User: The target is an archaeal KTSC domain-containing protein.

Target sequence: MAKVKMVSVESSNIEAVGYDEQKEELFIEFKNKGENTTYKYRGVPSKKYDSMVKADSVGRFFHKHIRGLYTFKKLRNE

Starting antibody Fv: VH: EVQLVESGGGLVQPGGSLRLSCAASGFTYNYFEAHWVRQAPGKGLEWVAYILTDEDLIYYADSVKGRFTISADTSKNTAYLQMNSLRAEDTAVYYCARDFEPDPDDDGYKSYWGQGTLVTVSS VL: DIQMTQSPSSLSASVGDRVTITCRASQSIDNPVAWYQQKPGKAPKLLIYSFSNLASGVPSRFSGSRSGTDFTLTISSLQPEDFATYYCQQRGLFTGLTFGQGTKVEIK

Structure prediction before any mutation:
């Protein structure tokens, strides 16, 4: 489960995002059929999170600037 | 289980056209994403085209711009590559691929590729 | 589009050898670099993403690094299953998602 405040976003594929400034960890909750899945991305600068939340499309930002750049952990839902 | 299957390859004369299909299964997303990558016989890999339907992202390699068109039908989980004005240098095995996909069993990325479909452009 | 030049084009090595493959971008890039392994008759397999991160299931004997426009794939102790062709790829959508020409690693 995410330990940070999650902010809802308007996206067809992303439900919410959150950020832990101290750990530099980005949280993204993805929409799925059934249960949503949250991923924690490591080493993401706060400036990049700020840009993501200001982007015209959070989903496009993810694909261009987050996906494939950072290691991650899939957080388990119970 | 994620799976990609290409079809539509064959023999065509220069100046001709072919339409390739990439059928995907095992994805649970509300969008469709795919790359086309080709490999000429005995040669290296060449990226050809990319589509992401939800964000209206479509990109082409310089070598195919204006001749190839990528499209997708999200309801069928299928991408298409319409290849027009084919040239001999377009002869290759064409792969579709889904890059940087989270592994369901691990905290890492995988890529998924189809088996490839051969396009031969010859007189 | 950015060109990626691999060296060497081929090499011969023995099991247990340390192998180093270099890829150089034609200009400075902000884009991530990935590495792929391809065996004859098979589709490529992702090894390394974003310069140095291992893809899922890739053994720790593989590593990647960056120095300026030079990118390196290292196999610390070559195994029989590592004989294959290796490709680097720059991951810029606007700059062609360009692969290097490949490096074939053969049994000596």
């Amino acid at each position: 489960m995410a330990k940070v405040k999650m902010v809802s976003v308007e996206s067809s594929n992303i439900e919410a995002v959150g950020y832990d400034e101290q750990k530099e960890e980005l949280f993204i909750e993805f929409k799925n059929k059934g249960e949503n899945t949250t991923y924690k991305y490591r080493g993401v600068p706060s400036k990049k999170y700020d840009s993501m939340v200001k982007a015209d499309s959070v989903g496009r930002f993810f694909h261009k600037h987050i996906r494939g750049l950072y290691t991650f952990k899939k957080l388990r839902n119970e | 289980e994620v799976q990609l299957v290409e079809s539509g390859g064959g023999l065509v004369q220069p100046g001709g056209s072919l339409r390739l299909s990439c059928a995907a299964s095992g994805f649970t997303y509300n969008y469709f994403e795919a790359h086309w990558v080709r490999q000429a016989p005995g040669k290296g890999l060449e990226w050809v085209a990319y589509i992401l339907t939800d964000e209206d992202l479509i990109y082409y390699a310089d070598s195919v711009k204006g001749r190839f068109t990528i499209s997708a039908d999200t309801s069928k989980n299928t991408a298409y590559l319409q290849m027009n004005s084919l040239r001999a240098e377009d002869t290759a095995v064409y792969y579709c691929a889904r890059d940087f996909e989270p592994d369901p069993d691990d905290d890492g990325y995988k890529s998924y590729w189809g088996q490839g479909t051969l396009v031969t452009v010859s007189s | 589009d950015i060109q990626m030049t691999q060296s060497p084009s081929s090499l011969s090595a023995s099991v247990g050898d340390r192998v180093t493959i270099t890829c150089r971008a034609s200009q400075s890039i902000d884009n991530p670099v990935a590495w792929y392994q391809q065996k004859p008759g098979k589709a490529p397999k992702l090894l390394i993403y974003s310069f140095s991160n291992l893809a899922s299931g890739v053994p720790s004997r593989f590593s990647g690094s960056r120095s300026g426009t030079d990118f390196t794939l290292t196999i610390s102790s070559l195994q029989p299953e590592d004989f294959a062709t290796y490709y680097c790829q720059q991951r810029g959508l606007f700059t062609g998602l360009t692969f290097g020409q490949g490096t074939k690693v053969e049994i000596k």

All structures and outcomes here are predicted by a model, with no binding measured.

Numbering runs sequentially along each chain, with H: for heavy, L: for light and no prefix for the target. H:Tyr29 only grazes Asn32. What does H:Tyr29→Arg do?

Model: Predicted binding is stronger, making this the current lead. The arginine packs against Phe30 and hydrogen-bonds to Asn32, while H:Thr28 and H:Asn30 gain bonds to the Lys33 backbone. Its long, polar-tipped side chain probably helps anchor the loop.

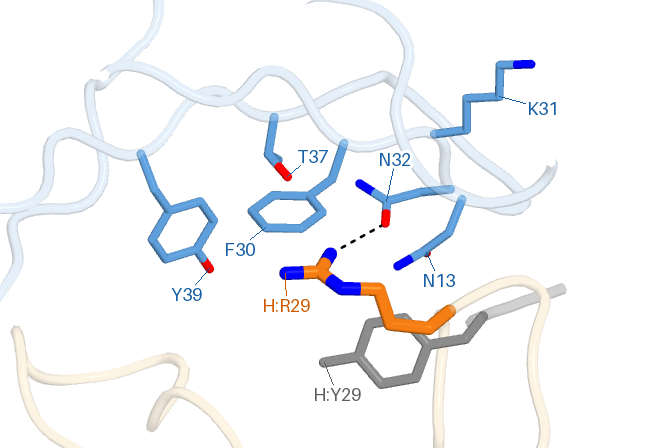
H:Tyr29→Arg near Phe30 and Asn32, with the old side chain gray, the new one orange and target residues blue. Each close-up shows one of several predicted models, with close polar atoms joined by dashes; only those that persist from model to model count as bonds in the text.

User: H:Phe100 packs against Arg67 and Gly68, and its backbone bonds to Arg67. What about H:Phe100→Thr?

Model: This variant is far inferior by the score. Threonine only brushes Arg67, and H:Tyr109 loses its bond to Gly68, although H:Pro102 gains one to Tyr39. A small, polar side chain probably cannot fill this space.

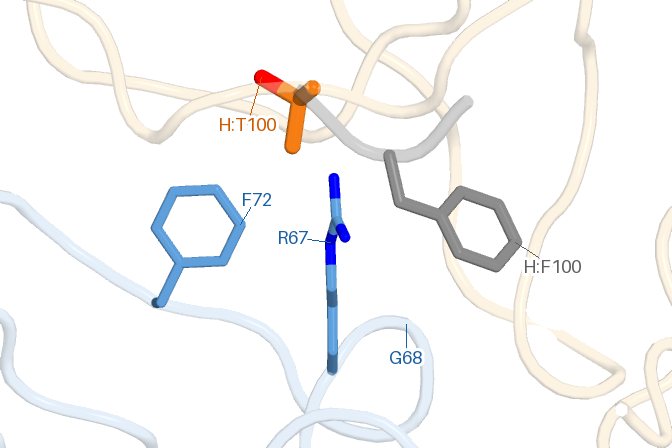
H:Phe100→Thr beside Arg67 and Gly68.

User: Next come H:Asn30→Asp, H:Glu55→Asp and H:Tyr109→Leu. The original residues contact Asn32 and Lys33; Ser57, Gly59 and Arg60; and Gly68 and Phe72, respectively.

Model: Predicted binding is much weaker, with no reliable placement of the antibody. Shortening the glutamate or removing the tyrosine's hydroxyl could break hydrogen bonds, but the swaps cannot be judged separately.

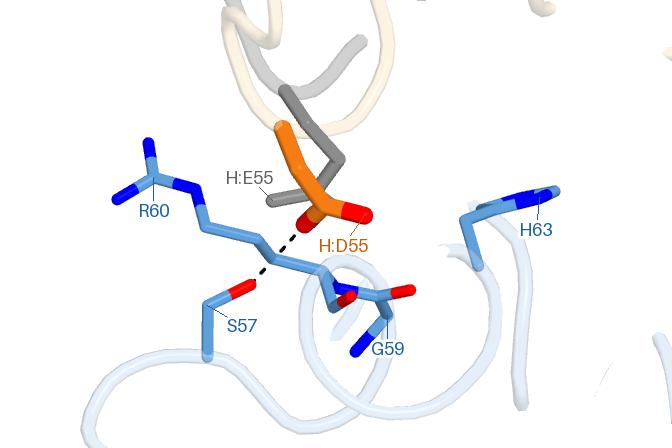
H:Glu55→Asp near Ser57, Gly59 and Arg60.

User: And H:Asp56→Asn, H:Asp107→Ser and L:Tyr49→Thr? H:Asp56 has no steady contact, H:Asp107 forms a salt bridge with Lys73 and bonds to the Lys74 backbone, and L:Tyr49 rests on Gly68.

Model: By the score, the variant is far inferior. H:Asn56 stays unengaged, serine only grazes Arg42 and Phe72, and threonine hardly reaches Gly68. Losing both charge pairing and aromatic packing may explain it.

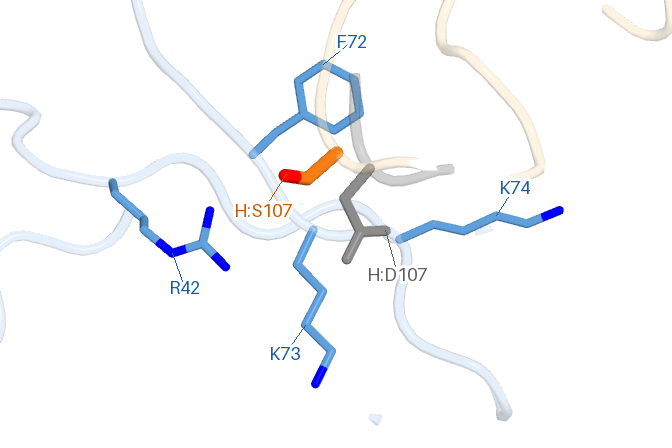
H:Asp107→Ser near Arg42, Phe72, Lys73 and Lys74.

User: H:Glu33 forms a salt bridge with Arg67, while L:Arg91 has no stable contact. How do H:Glu33→Asp and L:Arg91→Lys fare?

Model: The pair is superior by the score and becomes the current lead. Aspartate keeps the salt bridge, lysine makes no steady contact, and H:Asn30 now packs against Lys31. These small differences don't clearly explain the gain.

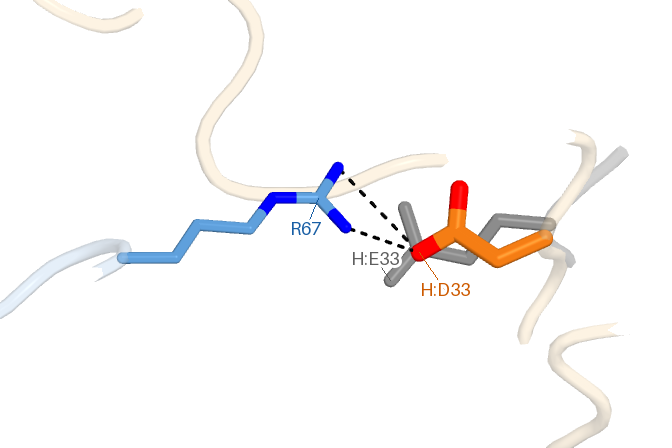
H:Glu33→Asp beside Arg67.

User: What about L:Asn53→Ser with L:Thr95→Ser? The asparagine packs against Thr71, and the threonine has no lasting contact.

Model: Predicted binding is weaker. L:Ser53 scarcely touches Thr71 and L:Ser95 remains unengaged, so reduced reach at L:53 is a plausible cause.

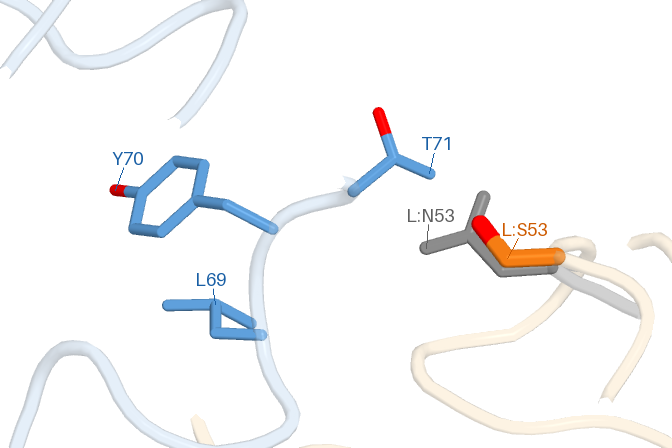
L:Asn53→Ser near Thr71.

User: Consider H:Asp54→Asn, H:Leu57→Val and H:Phe100→Val. The aspartate bonds to Ser12, the leucine lies against Arg60 and Lys64, and the phenylalanine against Arg67 and Gly68.

Model: The variant is far inferior by the score and has no dependable docking position. Both valines may be too short to maintain packing, though the lost charge could also matter.

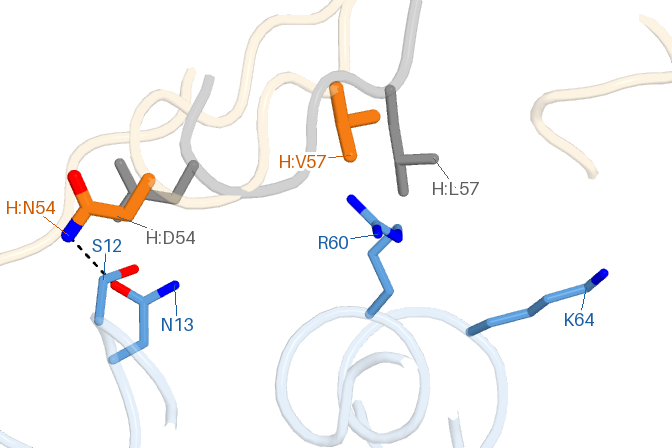
H:Asp54→Asn and H:Leu57→Val near Ser12, Asn13, Arg60 and Lys64.

User: H:Tyr31 packs against Asn13, His63 and Arg67, H:Leu52 against His63, and H:Leu57 against Arg60 and Lys64. What follows from H:Tyr31→Asp, H:Leu52→Thr and H:Leu57→Tyr?

Model: Much weaker predicted binding. The antibody shifts, none of the new residues holds a contact, and H:Arg29 loses its bonds to Asn32 and Tyr39. Smaller, polar residues probably cover the helix around His63 poorly.

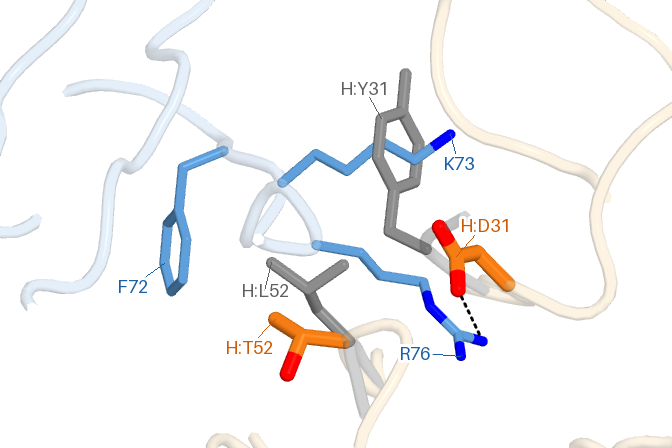
H:Tyr31→Asp and H:Leu52→Thr near Phe72, Lys73 and Arg76, with the old binder overlaid on the new pose.

User: How about H:Leu52→Gly, H:Glu101→Thr and L:Tyr49→Gln? The old residues pack against His63, form a salt bridge with Arg67 and rest on Gly68, respectively.

Model: This combination is far inferior by the score, and its placement is uncertain. It removes two packing groups and a complementary charge, any of which could be responsible.

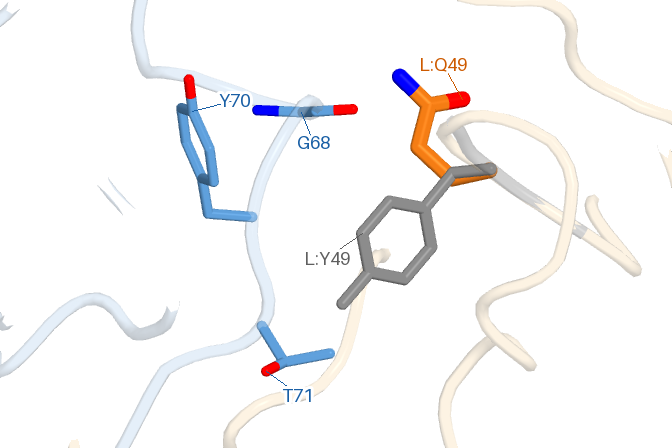
L:Tyr49→Gln near Gly68, Tyr70 and Thr71, with the variant overlaid on the earlier design's pose.

User: And H:Thr53→Lys, H:Asp99→Leu and H:Gly108→Ser? H:Thr53 has no steady contact, the H:Asp99 backbone bonds to Arg67, and H:Gly108 skims Phe72.

Model: Predicted binding is stronger, and all three carry into the current lead. Their contacts are unchanged, as a backbone bond needs no particular side chain. H:Asn30 gains a backbone bond with Lys31, while H:Asp54 loses its Ser12 bond and H:Phe100 its Arg67 packing. The contacts leave the improvement unexplained.

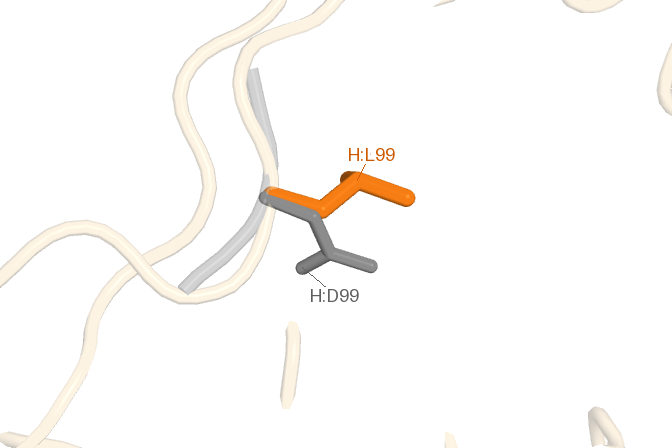
H:Asp99→Leu, with no target residue close enough to draw.

User: Take H:Arg29→Phe, H:Tyr31→Ala and H:Tyr50→Arg. H:Arg29 engages Phe30, Asn32 and Tyr39, H:Tyr31 covers Asn13, His63 and Arg67, and H:Tyr50 brushes Arg67.

Model: Predicted binding is far weaker, with no trustworthy pose. Phenylalanine cannot make arginine's side-chain hydrogen bonds, alanine offers little packing, and the new arginine may repel Arg67. Their individual effects are unknown.

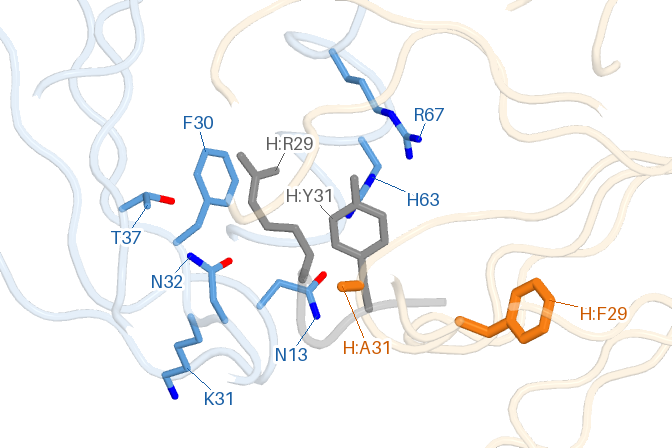
H:Arg29→Phe and H:Tyr31→Ala near Phe30, Asn32, His63 and Arg67, with the variant overlaid on the earlier design's pose.

User: What of H:Tyr50→Gln, L:Tyr49→Asn and L:Leu93→Thr? H:Tyr50 grazes Arg67, L:Tyr49 rests on Gly68, and L:Leu93 lightly touches His63 and Lys64.

Model: The result is far inferior by the score. Asparagine bonds to the Gly68 backbone, but glutamine and threonine hold no contact, and H:Asn30 lets go of Lys31. The new bond and a few gains elsewhere apparently cannot make up for losing three bulky side chains.

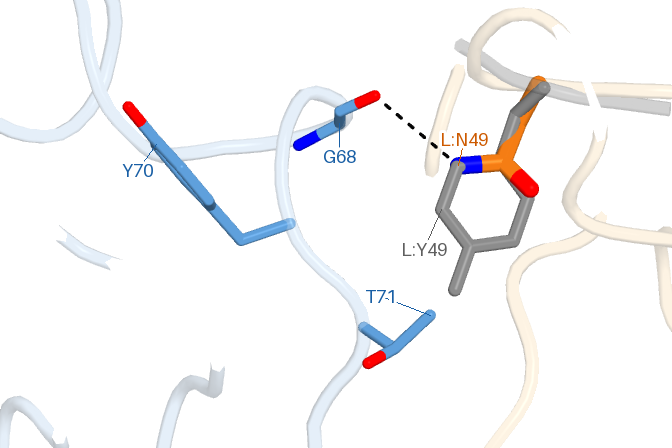
L:Tyr49→Asn near Gly68, Tyr70 and Thr71.

User: H:Phe100 packs against Gly68 and bonds through its backbone to Arg67, while L:Phe94 lies against Lys64. How do H:Phe100→Leu and L:Phe94→Trp compare?

Model: Predicted binding is about the same, so the current lead stays. Leucine keeps both contacts, though tryptophan has no steady partner and H:Leu99 loses its Arg67 bond. H:100 seems to need nonpolar bulk, not necessarily a ring.

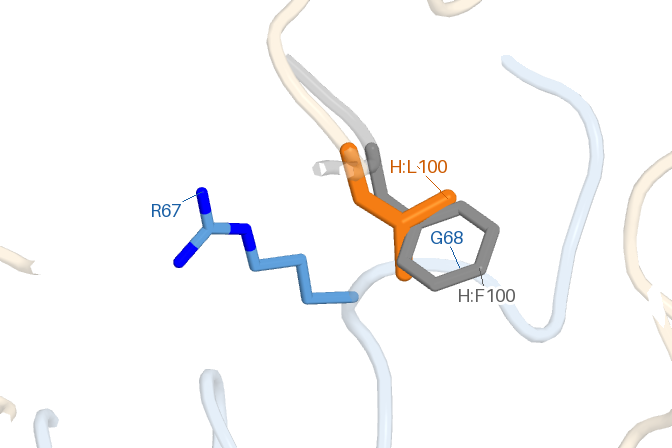
H:Phe100→Leu beside Arg67 and Gly68.

User: And H:Asp54→His, H:Glu55→Tyr and H:Phe100→Lys? The aspartate grazes Ser12, the glutamate engages Ser57, Gly59 and Arg60, and the phenylalanine contacts Arg67 and Gly68.

Model: The variant is far inferior by the score, without a credible pose. Removing two acids and adding a lysine probably suits this positively charged surface poorly.

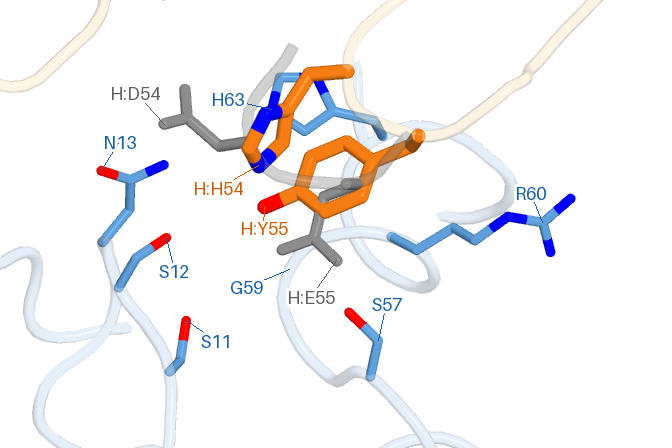
H:Asp54→His and H:Glu55→Tyr near Ser12, Ser57, Gly59 and Arg60.

User: What happens with H:Tyr31→Leu, H:Asp54→His and H:Tyr109→Phe? H:Tyr31 covers Asn13, His63 and Arg67, and H:Asp54 skims Ser12. H:Tyr109 packs against Arg67, Gly68 and Phe72 and bonds to the Gly68 backbone.

Model: Predicted binding is much weaker, and the pose is unresolved. Phenylalanine lacks the hydroxyl that likely bonds to Gly68, but either other swap could contribute.

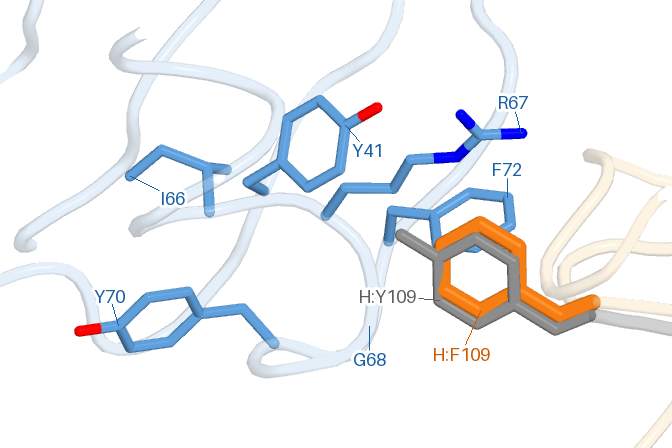
H:Tyr109→Phe near Arg67, Gly68 and Phe72.

User: Which design is best overall, and what does this target want?

Model: The best carries H:Tyr29→Arg, H:Glu33→Asp, H:Thr53→Lys, H:Asp99→Leu, H:Gly108→Ser and L:Arg91→Lys. It is far superior to the start by the score, with a confidently predicted interface.

Its sequence: VH: EVQLVESGGGLVQPGGSLRLSCAASGFTRNYFDAHWVRQAPGKGLEWVAYILKDEDLIYYADSVKGRFTISADTSKNTAYLQMNSLRAEDTAVYYCARLFEPDPDDDSYKSYWGQGTLVTVSS VL: DIQMTQSPSSLSASVGDRVTITCRASQSIDNPVAWYQQKPGKAPKLLIYSFSNLASGVPSRFSGSRSGTDFTLTISSLQPEDFATYYCQQKGLFTGLTFGQGTKVEIK

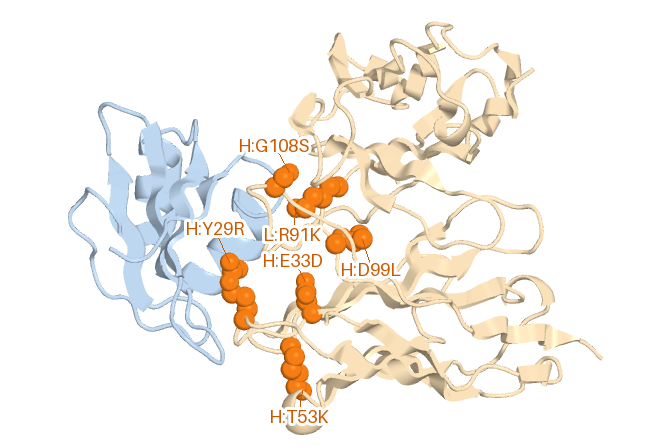
The final complex, with the target pale blue, the binder pale orange and changed side chains as orange spheres.

The predictions favor surrounding Arg67 with acids at H:33 and H:101 and backbone bonds from H:99 and H:100. Next to it, Gly68 suits a large nonpolar residue at H:100 and tyrosines at H:109 and L:49. Arginine at H:29 links Phe30, Asn32 and Tyr39. H:Tyr31, H:Leu52 and H:Leu57 cover the helix from Arg60 to Lys64, with H:Glu55 bonding to Ser57 and Arg60. H:Asp107 and L:Asn53 reach Lys73 and Thr71.

The predictions disfavor shrinking these packing residues or stripping acids that face the target's basic side chains. Only the preferences for arginine over tyrosine at H:29 and phenylalanine over threonine at H:100 rest on single swaps; the others are inferred from contacts and combined changes.